# Binding a mixed surface on a HAD-superfamily hydrolase

How do you cover exposed hydrophobic side chains when charged ones lie all around them? Burying the first kind is rewarding, but stripping water from the second is costly unless a polar partner takes its place. That is the problem at this site on a HAD-superfamily subfamily IIA hydrolase-like protein from Enterobacterales. Everything we say about binding comes from computed structures and outcomes, with nothing measured.

Here is the target: MKRDKKCLACVDELPVFEGYLVDVWGVLYDGQSKTHIADDLLRKMKMHGRLALVSNTSRSSEELAVLLSDKGISETFIDGIFTSGSLCKERITRHFATNPQHTFILVGTAGECHWLTTMLDRQVSSIEACDFVIAANIIYEKDEEVERLVRKIIERGLIVYSTNPDKFVNIGGRIHKAAGYFCQKVREAGGTVYEYGKPNVDIFNIALAGIGVKKENACMLGDSLETDIFGGNSASLKTILVAGCGGLQYSEDELNEGLHDYILNLQG

And here is the starting 79-residue minibinder: MKKITLEKKNGFFIVSNEDENYLQLTAEQYEVIADVVGVDPDALEVTATKTPEQFEEIVEKLKDLMGEAEFDYFKYYFG

Structure prediction before any mutation:
């Protein structure tokens, strides 16, 4: 169904909500520095309501807070930080609480999840010896090895926990397979995967609860039609698309067909 | 010049930096880094400052010892 969209000319026209769930990359941070609208967005949203960051990063919320503080985004503006990495870490922590002797293998790299270094006493190198699997960040295993690992996961009924739902990542101009790619292969073969992050509704609901705001009074603001807008709609939030602050560029057709309620279009 | 930290922990060989980037390495990859930056590869934990020249030497030696994704990650974040 076609959606009536309100075009925002600038940050000052941002609609009033009691809660703002906000993407990080492509909205507040571009991978090197604050975006040119970050300070104005933070100020405006904080004038009106409570603010939660919602990110698909494999970093824990604590690790993301440190990164953002180093880039001039103070935690004092932010009422809560919710990441795929922290949700994964919490689920793995619960797994160990009920299975204290269990071990895992790591598929991919720990990369941006330094928090995994606190669990190395449970990491083993052989899928034949592990009790569950963690899929993290960049997957450098060749397709033949991925197929072998998936077969073993199915054969042994192993659970896979993913730190990040993204299927691909760009590093220095080259695209690499990420944890979501591996997890897709596991699911296609009938395996059990726990993934956290946008567009899954859970991270939005957790963020709303964390800042104490009802979904009827909140929005999701982000730069991705596939995660932020789709996920926000699935969680019954109003949605605000920010275009032109990050690496994503949208055609006129994509903007017209998008299911966002509002758009701040900064594309030249 | 940026710092790197080399650590042996629970049978794993680890490289990290002050920006919270982290990789698990093979023993061979770990030894390449330790040798180039001039630290004891048998130490349980050591932090070194590397020159751009040392970094380029590490990159050249690791190119044939790492998979493409792992190598790209190291080159991009540890430079």
């Amino acid at each position: 169904m076609k959606r009536d969209k309100k075009c925002l000319a600038c940050v000052d026209e941002l609609p009033v909500f009691e809660g703002y769930l906000v993407d990080v990359w492509g909205v507040l941070y571009d991978g090197q520095s604050k975006t040119h609208i970050a300070d104005d967005l933070l100020r405006k949203m904080k004038m009106h309501g409570r603010l939660a960051l919602v990110s698909n990063t494999s970093r824990s919320s604590e690790e993301l807070a440190v990164l953002l503080s180093d880039k001039g985004i103070s935690e004092t503006f932010i009422d809560g930080i919710f990441t795929s990495g922290s949700l994964c870490k919490e689920r793995i922590t619960r797994h160990f609480a009920t299975n204290p002797q269990h071990t895992f293998i790591l598929v991919g790299t720990a990369g941006e999840c330094h928090w995994l270094t606190t669990m190395l006493d449970r990491q083993v190198s052989s899928i034949e010896a592990c009790d569950f699997v963690i899929a993290a960040n960049i997957i450098y295993e060749k397709d033949e090895e991925v197929e072998r690992l998936v077969r073993k996961i199915i054969e042994r009924g192993l659970i896979v926990y993913s730190t990040n739902p993204d299927k691909f990542v760009n590093i220095g101009g080259r695209i690499h397979k990420a944890a979501g790619y591996f997890c897709q292969k596991v699911r296609e073969a009938g395996g059990t995967v726990y993934e956290y992050g946008k567009p899954n509704v859970d991270i939005f609901n957790i963020a709303l609860a964390g800042i104490g705001v009802k979904k009827e009074n909140a929005c999701m603001l982000g730069d991705s039609l596939e995660t932020d807008i789709f996920g926000g709609n699935s969680a019954s939030l109003k949605t605000i698309l920010v275009a032109g602050c990050g690496g994503l560029q949208y055609s006129e057709d994509e903007l017209n067909e998008g299911l966002h309620d509002y758009i701040l279009n900064l594309q030249g | 010049m940026k710092k790197i930290t080399l650590e042996k922990k629970n049978g794993f060989f680890i490289v990290s930096n002050e920006d919270e980037n982290y990789l698990q390495l093979t023993a061979e990859q770990y030894e390449v880094i330790a040798d180039v930056v001039g630290v004891d590869p048998d130490a349980l934990e050591v932090t070194a400052t590397k020159t751009p020249e040392q970094f380029e030497e590490i990159v050249e030696k690791l190119k044939d010892l790492m998979g493409e994704a792992e190598f790209d990650y190291f080159k991009y974040y540890f430079g």

The binder's K9, N10 and F12 gather around target L120. On strand 3, Y22 makes a backbone hydrogen bond with target G111. Helix 3, including E68 through Y76, faces target I138, Y140, I171, R174 and H176. Each mutant is made from the running best and compared with it, and edits always refer to the binder.

## The strands and their polar edge

We begin with F12→M/E70→R, which is predicted to weaken binding. M12 still lies against target L120 and Q123, and R70 against target Y140. The partners are unchanged, so the contacts don't explain the loss.

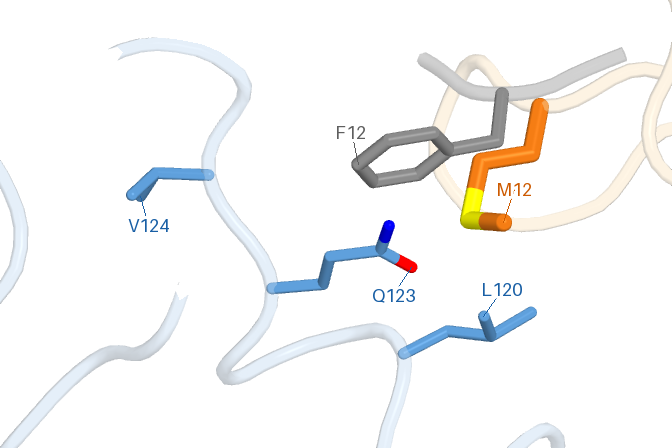
F12→M beside target L120, Q123 and V124, with the old side chain gray, the new one orange and the target's residues blue. These views use one predicted model apiece and draw its polar contacts as dashes; the description keeps to bonds found in a majority of the models.

Next comes I14→L/E20→T, and the predicted effect is positive. On strand 2, I14 only grazes target L120, whereas leucine settles against it. On strand 3, E20 sits near the similarly charged target E63, while neutral threonine rests against it and hydrogen-bonds to target R59. Binder D19 also gains a salt bridge to target K71. Better hydrophobic fit and less repulsion could both contribute. This pair becomes the running best.

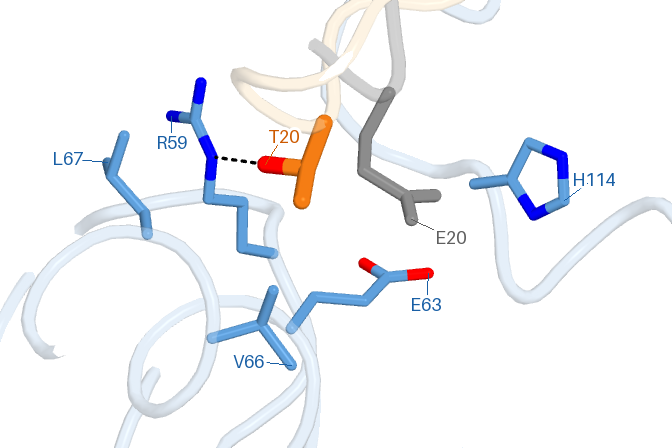
E20→T among target R59, E63, V66, L67 and H114.

With N21→K/E68→K, the binder is far less likely to bind, by the model. N21 only brushes target R59, G111 and E112. Lysine there forms a salt bridge with E112 but brings its positive charge close to R59. K68 turns a salt bridge with target R174 into a meeting of like charges, and binder D19 loses its bridge too. These costs plausibly outweigh the new ion pair.

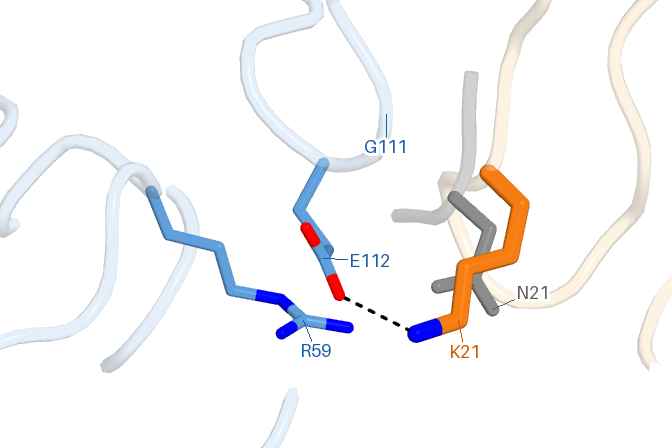
N21→K near target R59, G111 and E112.

The mutant F12→V/N21→E is predicted to weaken binding sharply. E21 mirrors the lysine, pairing with target R59 while crowding the negative E112. Either charge seems to meet both a partner and an opponent here. Meanwhile the small V12 hardly reaches target L120, and binder Y73 loses its hydrogen bond to E112, so we cannot blame charge alone.

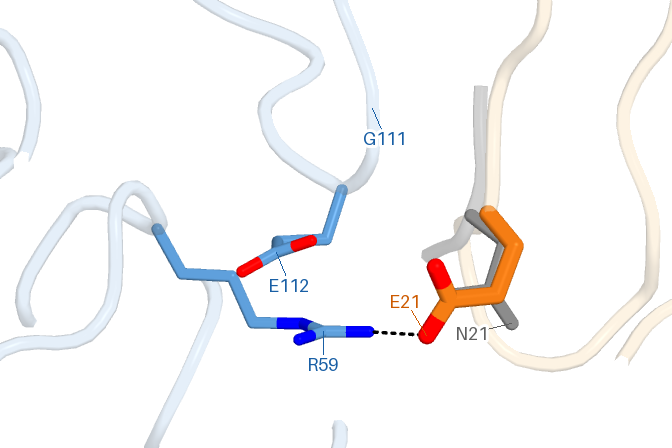
N21→E with target R59, G111 and E112.

## The patch around target L120

For F12→E/L14→V, the predicted effect is strongly negative. E12 still meets target L120 but leaves Q123, and the shorter V14 has no stable contact. Binder K9 and N10 come away from L120 as well. That leucine probably needs more hydrophobic cover than a carboxylate and a valine provide.

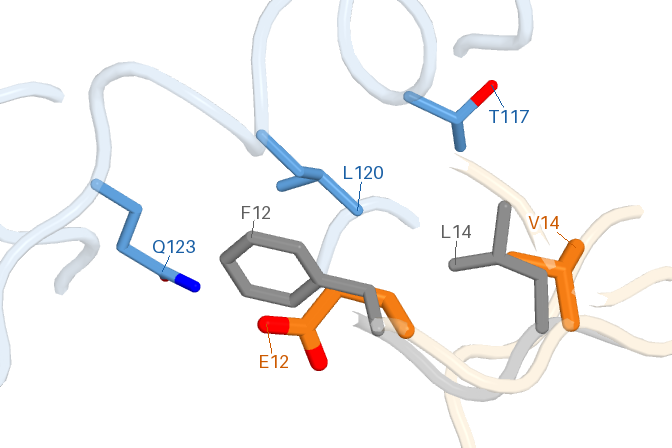
F12→E/L14→V facing target T117, L120 and Q123.

Now take F12→L/T20→I/A69→Y, which the model finds much less likely to bind. The binder shifts, and L12 leaves target L120 to lie along Q123, V124 and S125. I20 has no hydroxyl for target R59 and moves against G111 and E112. Y69 keeps alanine's partners, target Y140 and H176. Its bulk might drive the shift, but so might either other edit.

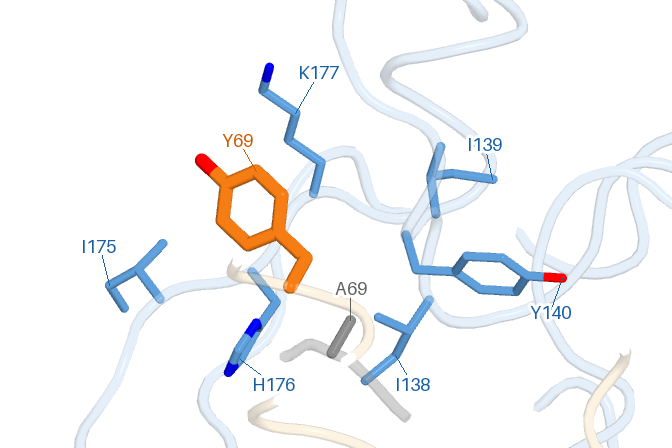
A69→Y beside target I138, Y140 and H176.

K9→N/Y76→R brings a large predicted loss in binding. In the running best, K9 on strand 1 touches target L120 and hydrogen-bonds to the T117 backbone, while Y76 covers target I171 and G172. The mutant cannot be placed reliably, so we have no new contacts to read. Both edits plausibly remove useful nonpolar surface.

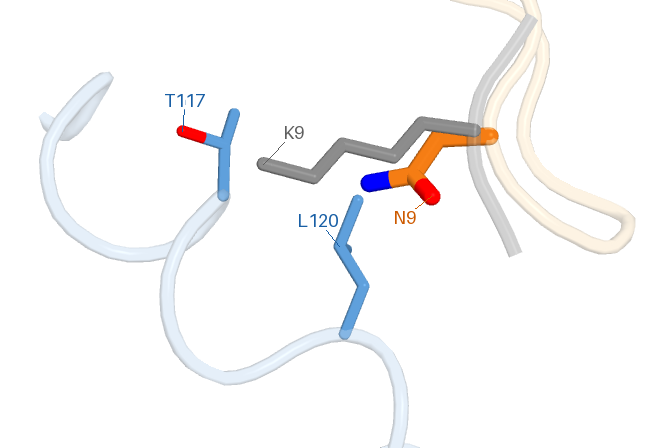
K9→N near target T117 and L120, with the mutant laid onto the earlier design's pose.

The predicted effect of K9→L/F12→Q/S16→A is also very negative. L9 rests on target T117, without lysine's hydrogen bond or its contact with L120. Q12 keeps L120 but loses Q123, and A16 gives up serine's faint touch on target H114. Binder N10 also leaves L120. Thinner cover of this patch may be responsible, though we cannot single out an edit.

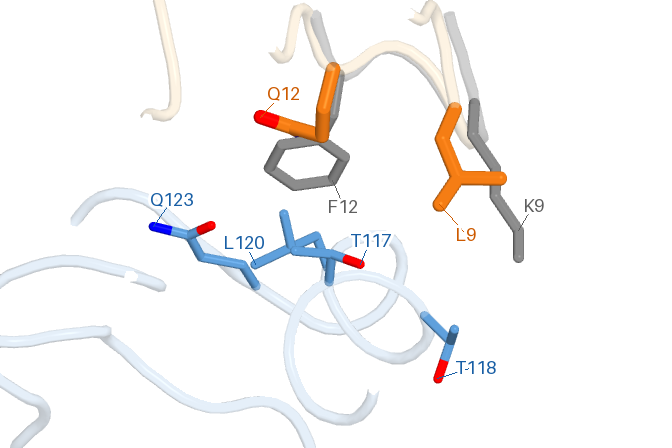
K9→L/F12→Q against target T117, T118, L120 and Q123.

## Helix 3 and the face beneath it

Turning to A69→D/E70→V, we find it is predicted to strengthen binding. Aspartate keeps alanine's contacts with target Y140 and H176, reaches I138, and adds a hydrogen bond to H176. Valine replaces glutamate against Y140, offering the ring a nonpolar neighbour, and binder Y77 now meets target I171. The helix appears better matched to this mixed surface, and both edits join the running best.

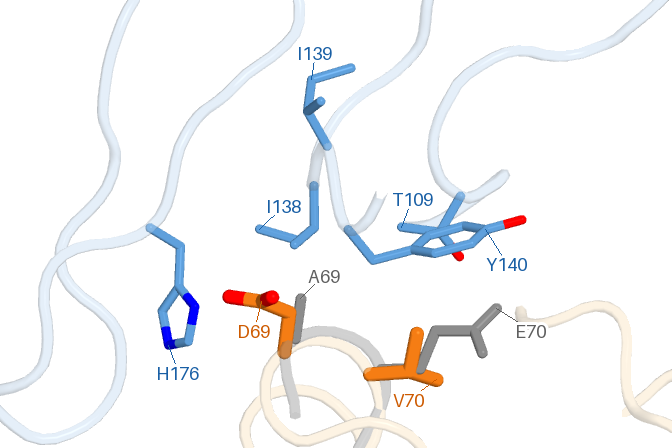
A69→D/E70→V beside target I138, Y140 and H176.

F12→D/N21→G/D72→I makes the design far less likely to bind, by the model, and leaves its position uncertain. Isoleucine cannot supply D72's salt bridge to target R174 or its hydrogen bond to H176. D12 swaps the ring beside target L120 for a charge, and G21 may loosen strand 3. Any of these could matter.

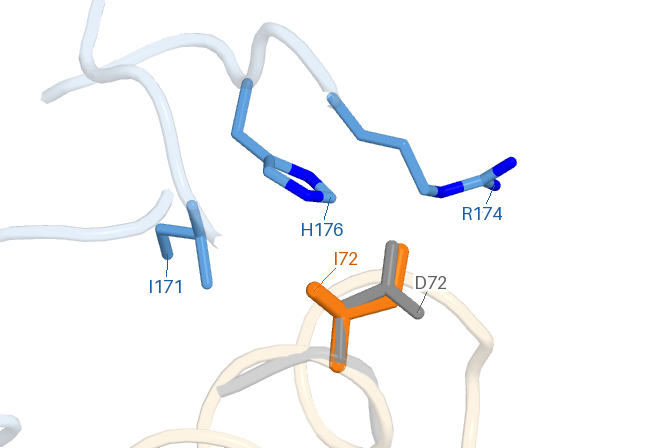
D72→I near target I171, R174 and H176, with the mutant laid onto the earlier design's pose.

With F12→I/Y76→N, predicted binding falls steeply, and no dependable arrangement emerges. F12 covers target L120 and Q123 in the running best, while Y76 covers target I171 and G172 and hydrogen-bonds to Q32. Smaller side chains probably cannot span what these rings do.

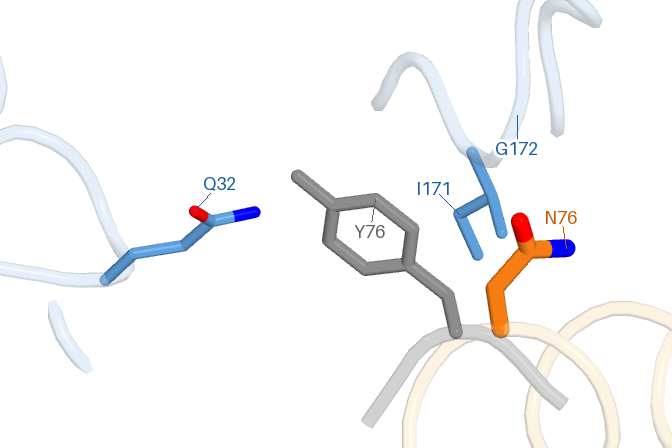
Y76→N with target Q32, I171 and G172.

Y73→R/Y76→H has a strongly negative predicted effect, again without a trustworthy placement. Look at what Y73 does in the running best: it lies against target I138 and I171 and hydrogen-bonds to E112 and the G111 backbone. Arginine can donate hydrogen bonds, but likely suits the isoleucines poorly. Histidine at 76 offers target I171 a smaller, more polar ring.

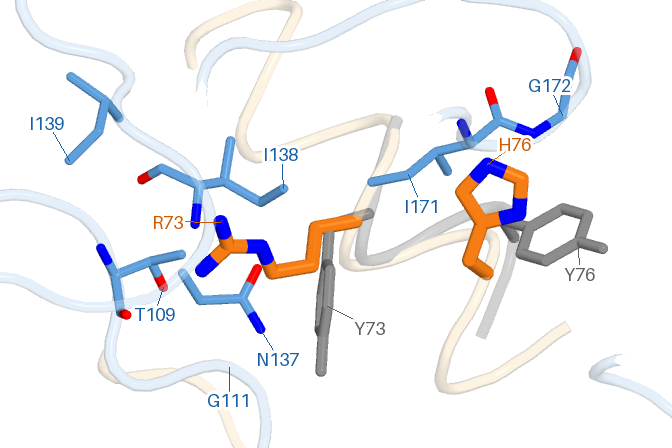
Y73→R/Y76→H near target G111, I138 and I171, with the mutant laid onto the earlier design's pose.

The model also predicts much weaker binding for T20→E/L23→Q/Y73→L. L73 touches target T109 and I138 but loses tyrosine's hydrogen bonds and its reach to I171. E20 drops the hydrogen bond to target R59, and Q23 loses leucine's slight contact with T109. Taken with the arginine mutant, this suggests that position 73 benefits from both ring and hydroxyl, although neither mutant tests it alone.

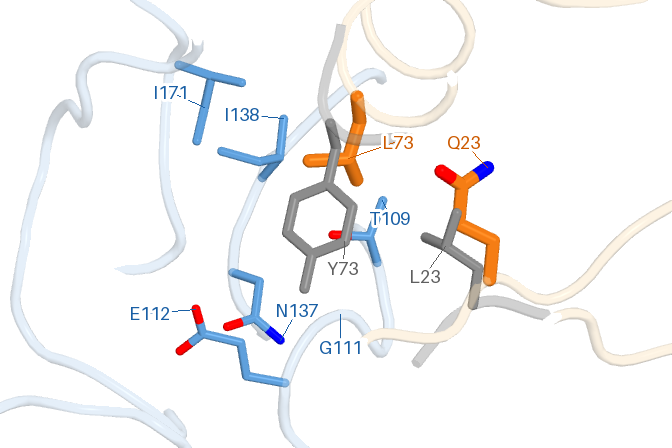
L23→Q/Y73→L among target T109, G111, E112, I138 and I171.

## The loop, strand 3 and the charged rim

The mutant K9→L/S16→T/D19→E is more likely to bind, by the model. L9 gives up lysine's hydrogen bond but this time stays on target L120, so leucine here need not be harmful. T16, like serine, only skims target H114. In the loop, E19 keeps the contact with target L67 and the salt bridge to K71. It loses a backbone hydrogen bond to R59 but escapes aspartate's closeness to target D70, which may ease repulsion. Binder T20 trades target R59 for H114, and N21 now hydrogen-bonds to both R59 and E112. All three edits enter the running best.

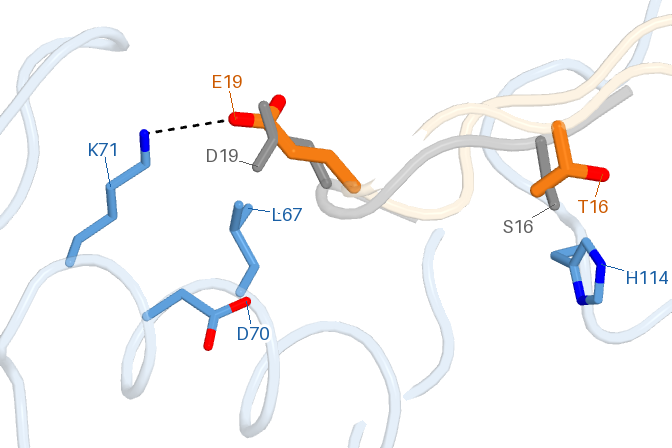
S16→T/D19→E with target L67, D70, K71 and H114.

Y22→E/D69→N is predicted to weaken binding greatly, and the model cannot settle where the binder sits. Glutamate could in principle keep Y22's backbone hydrogen bond, but hardly its broad cover of target G111, C113, H114 and T117. Asparagine lacks the charge for the salt bridge that D69 makes with target K142 in the running best.

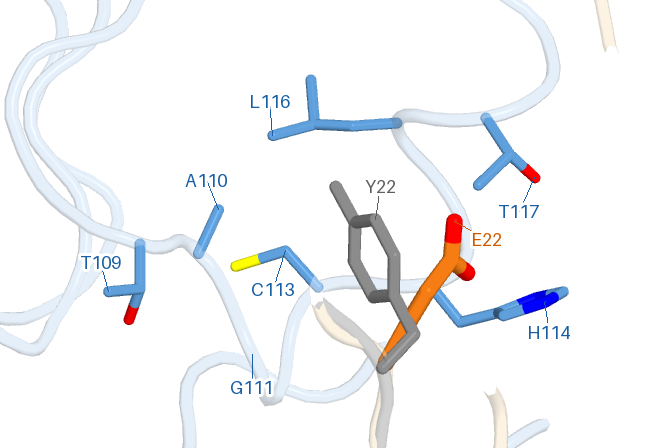
Y22→E near target G111, C113, H114 and T117, with the mutant laid onto the earlier design's pose.

For N21→D/D69→S, the predicted effect is heavily negative. D21 forms a salt bridge with target R59 but loses the hydrogen bond to E112. S69 keeps target Y140 and the hydrogen bond to H176, yet loses the bridge to K142. A neutral amide able to serve both neighbours seems preferable at 21, and a carboxylate at 69, though their effects are not separated.

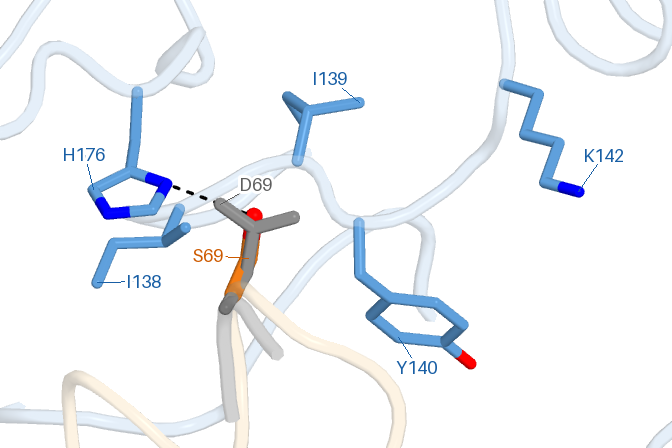
D69→S beside target Y140, K142 and H176.

## What this target wants

The best design overall carries K9→L/I14→L/S16→T/D19→E/E20→T/A69→D/E70→V. It is far more likely to bind than the start, by the model, and its interface is predicted with confidence.

Its sequence is: MKKITLEKLNGFFLVTNEETNYLQLTAEQYEVIADVVGVDPDALEVTATKTPEQFEEIVEKLKDLMGEDVFDYFKYYFG

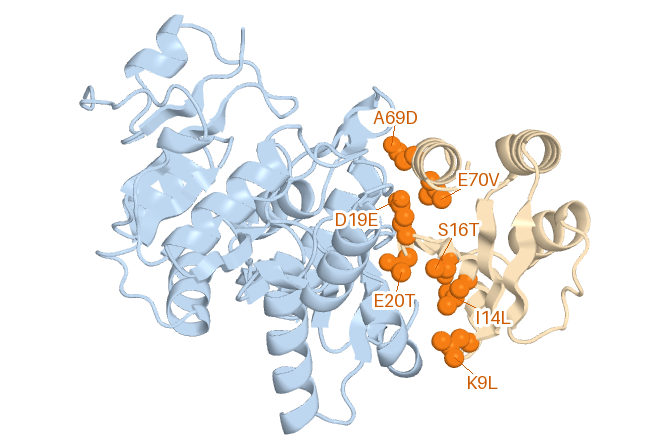
The whole final complex, with the target pale blue, the binder pale orange and side chains that differ from the start as orange spheres.

Because edits always came in groups, our preferences for single positions are inferences. The predictions favor hydrophobic cover for target L120 from binder L9, F12 and L14. They favor tyrosines at 22, along the target's G111 to T117 stretch, at 73, where polar and nonpolar partners meet, and at 76, over target I171. Valine at 70 suits target Y140.

Around the rim, they favor acids facing the target's positive residues: binder E19 with K71, D69 with K142, and E68 and D72 with R174. D69 and D72 also hydrogen-bond to target H176. Neutral polar side chains appear best at 20 and 21, with asparagine bridging target R59 and E112.

What the predictions discourage is replacing the rings at 12, 22, 73 and 76, shortening L14, stripping those acids of their charge, or adding a charge that gains one partner while repelling the next.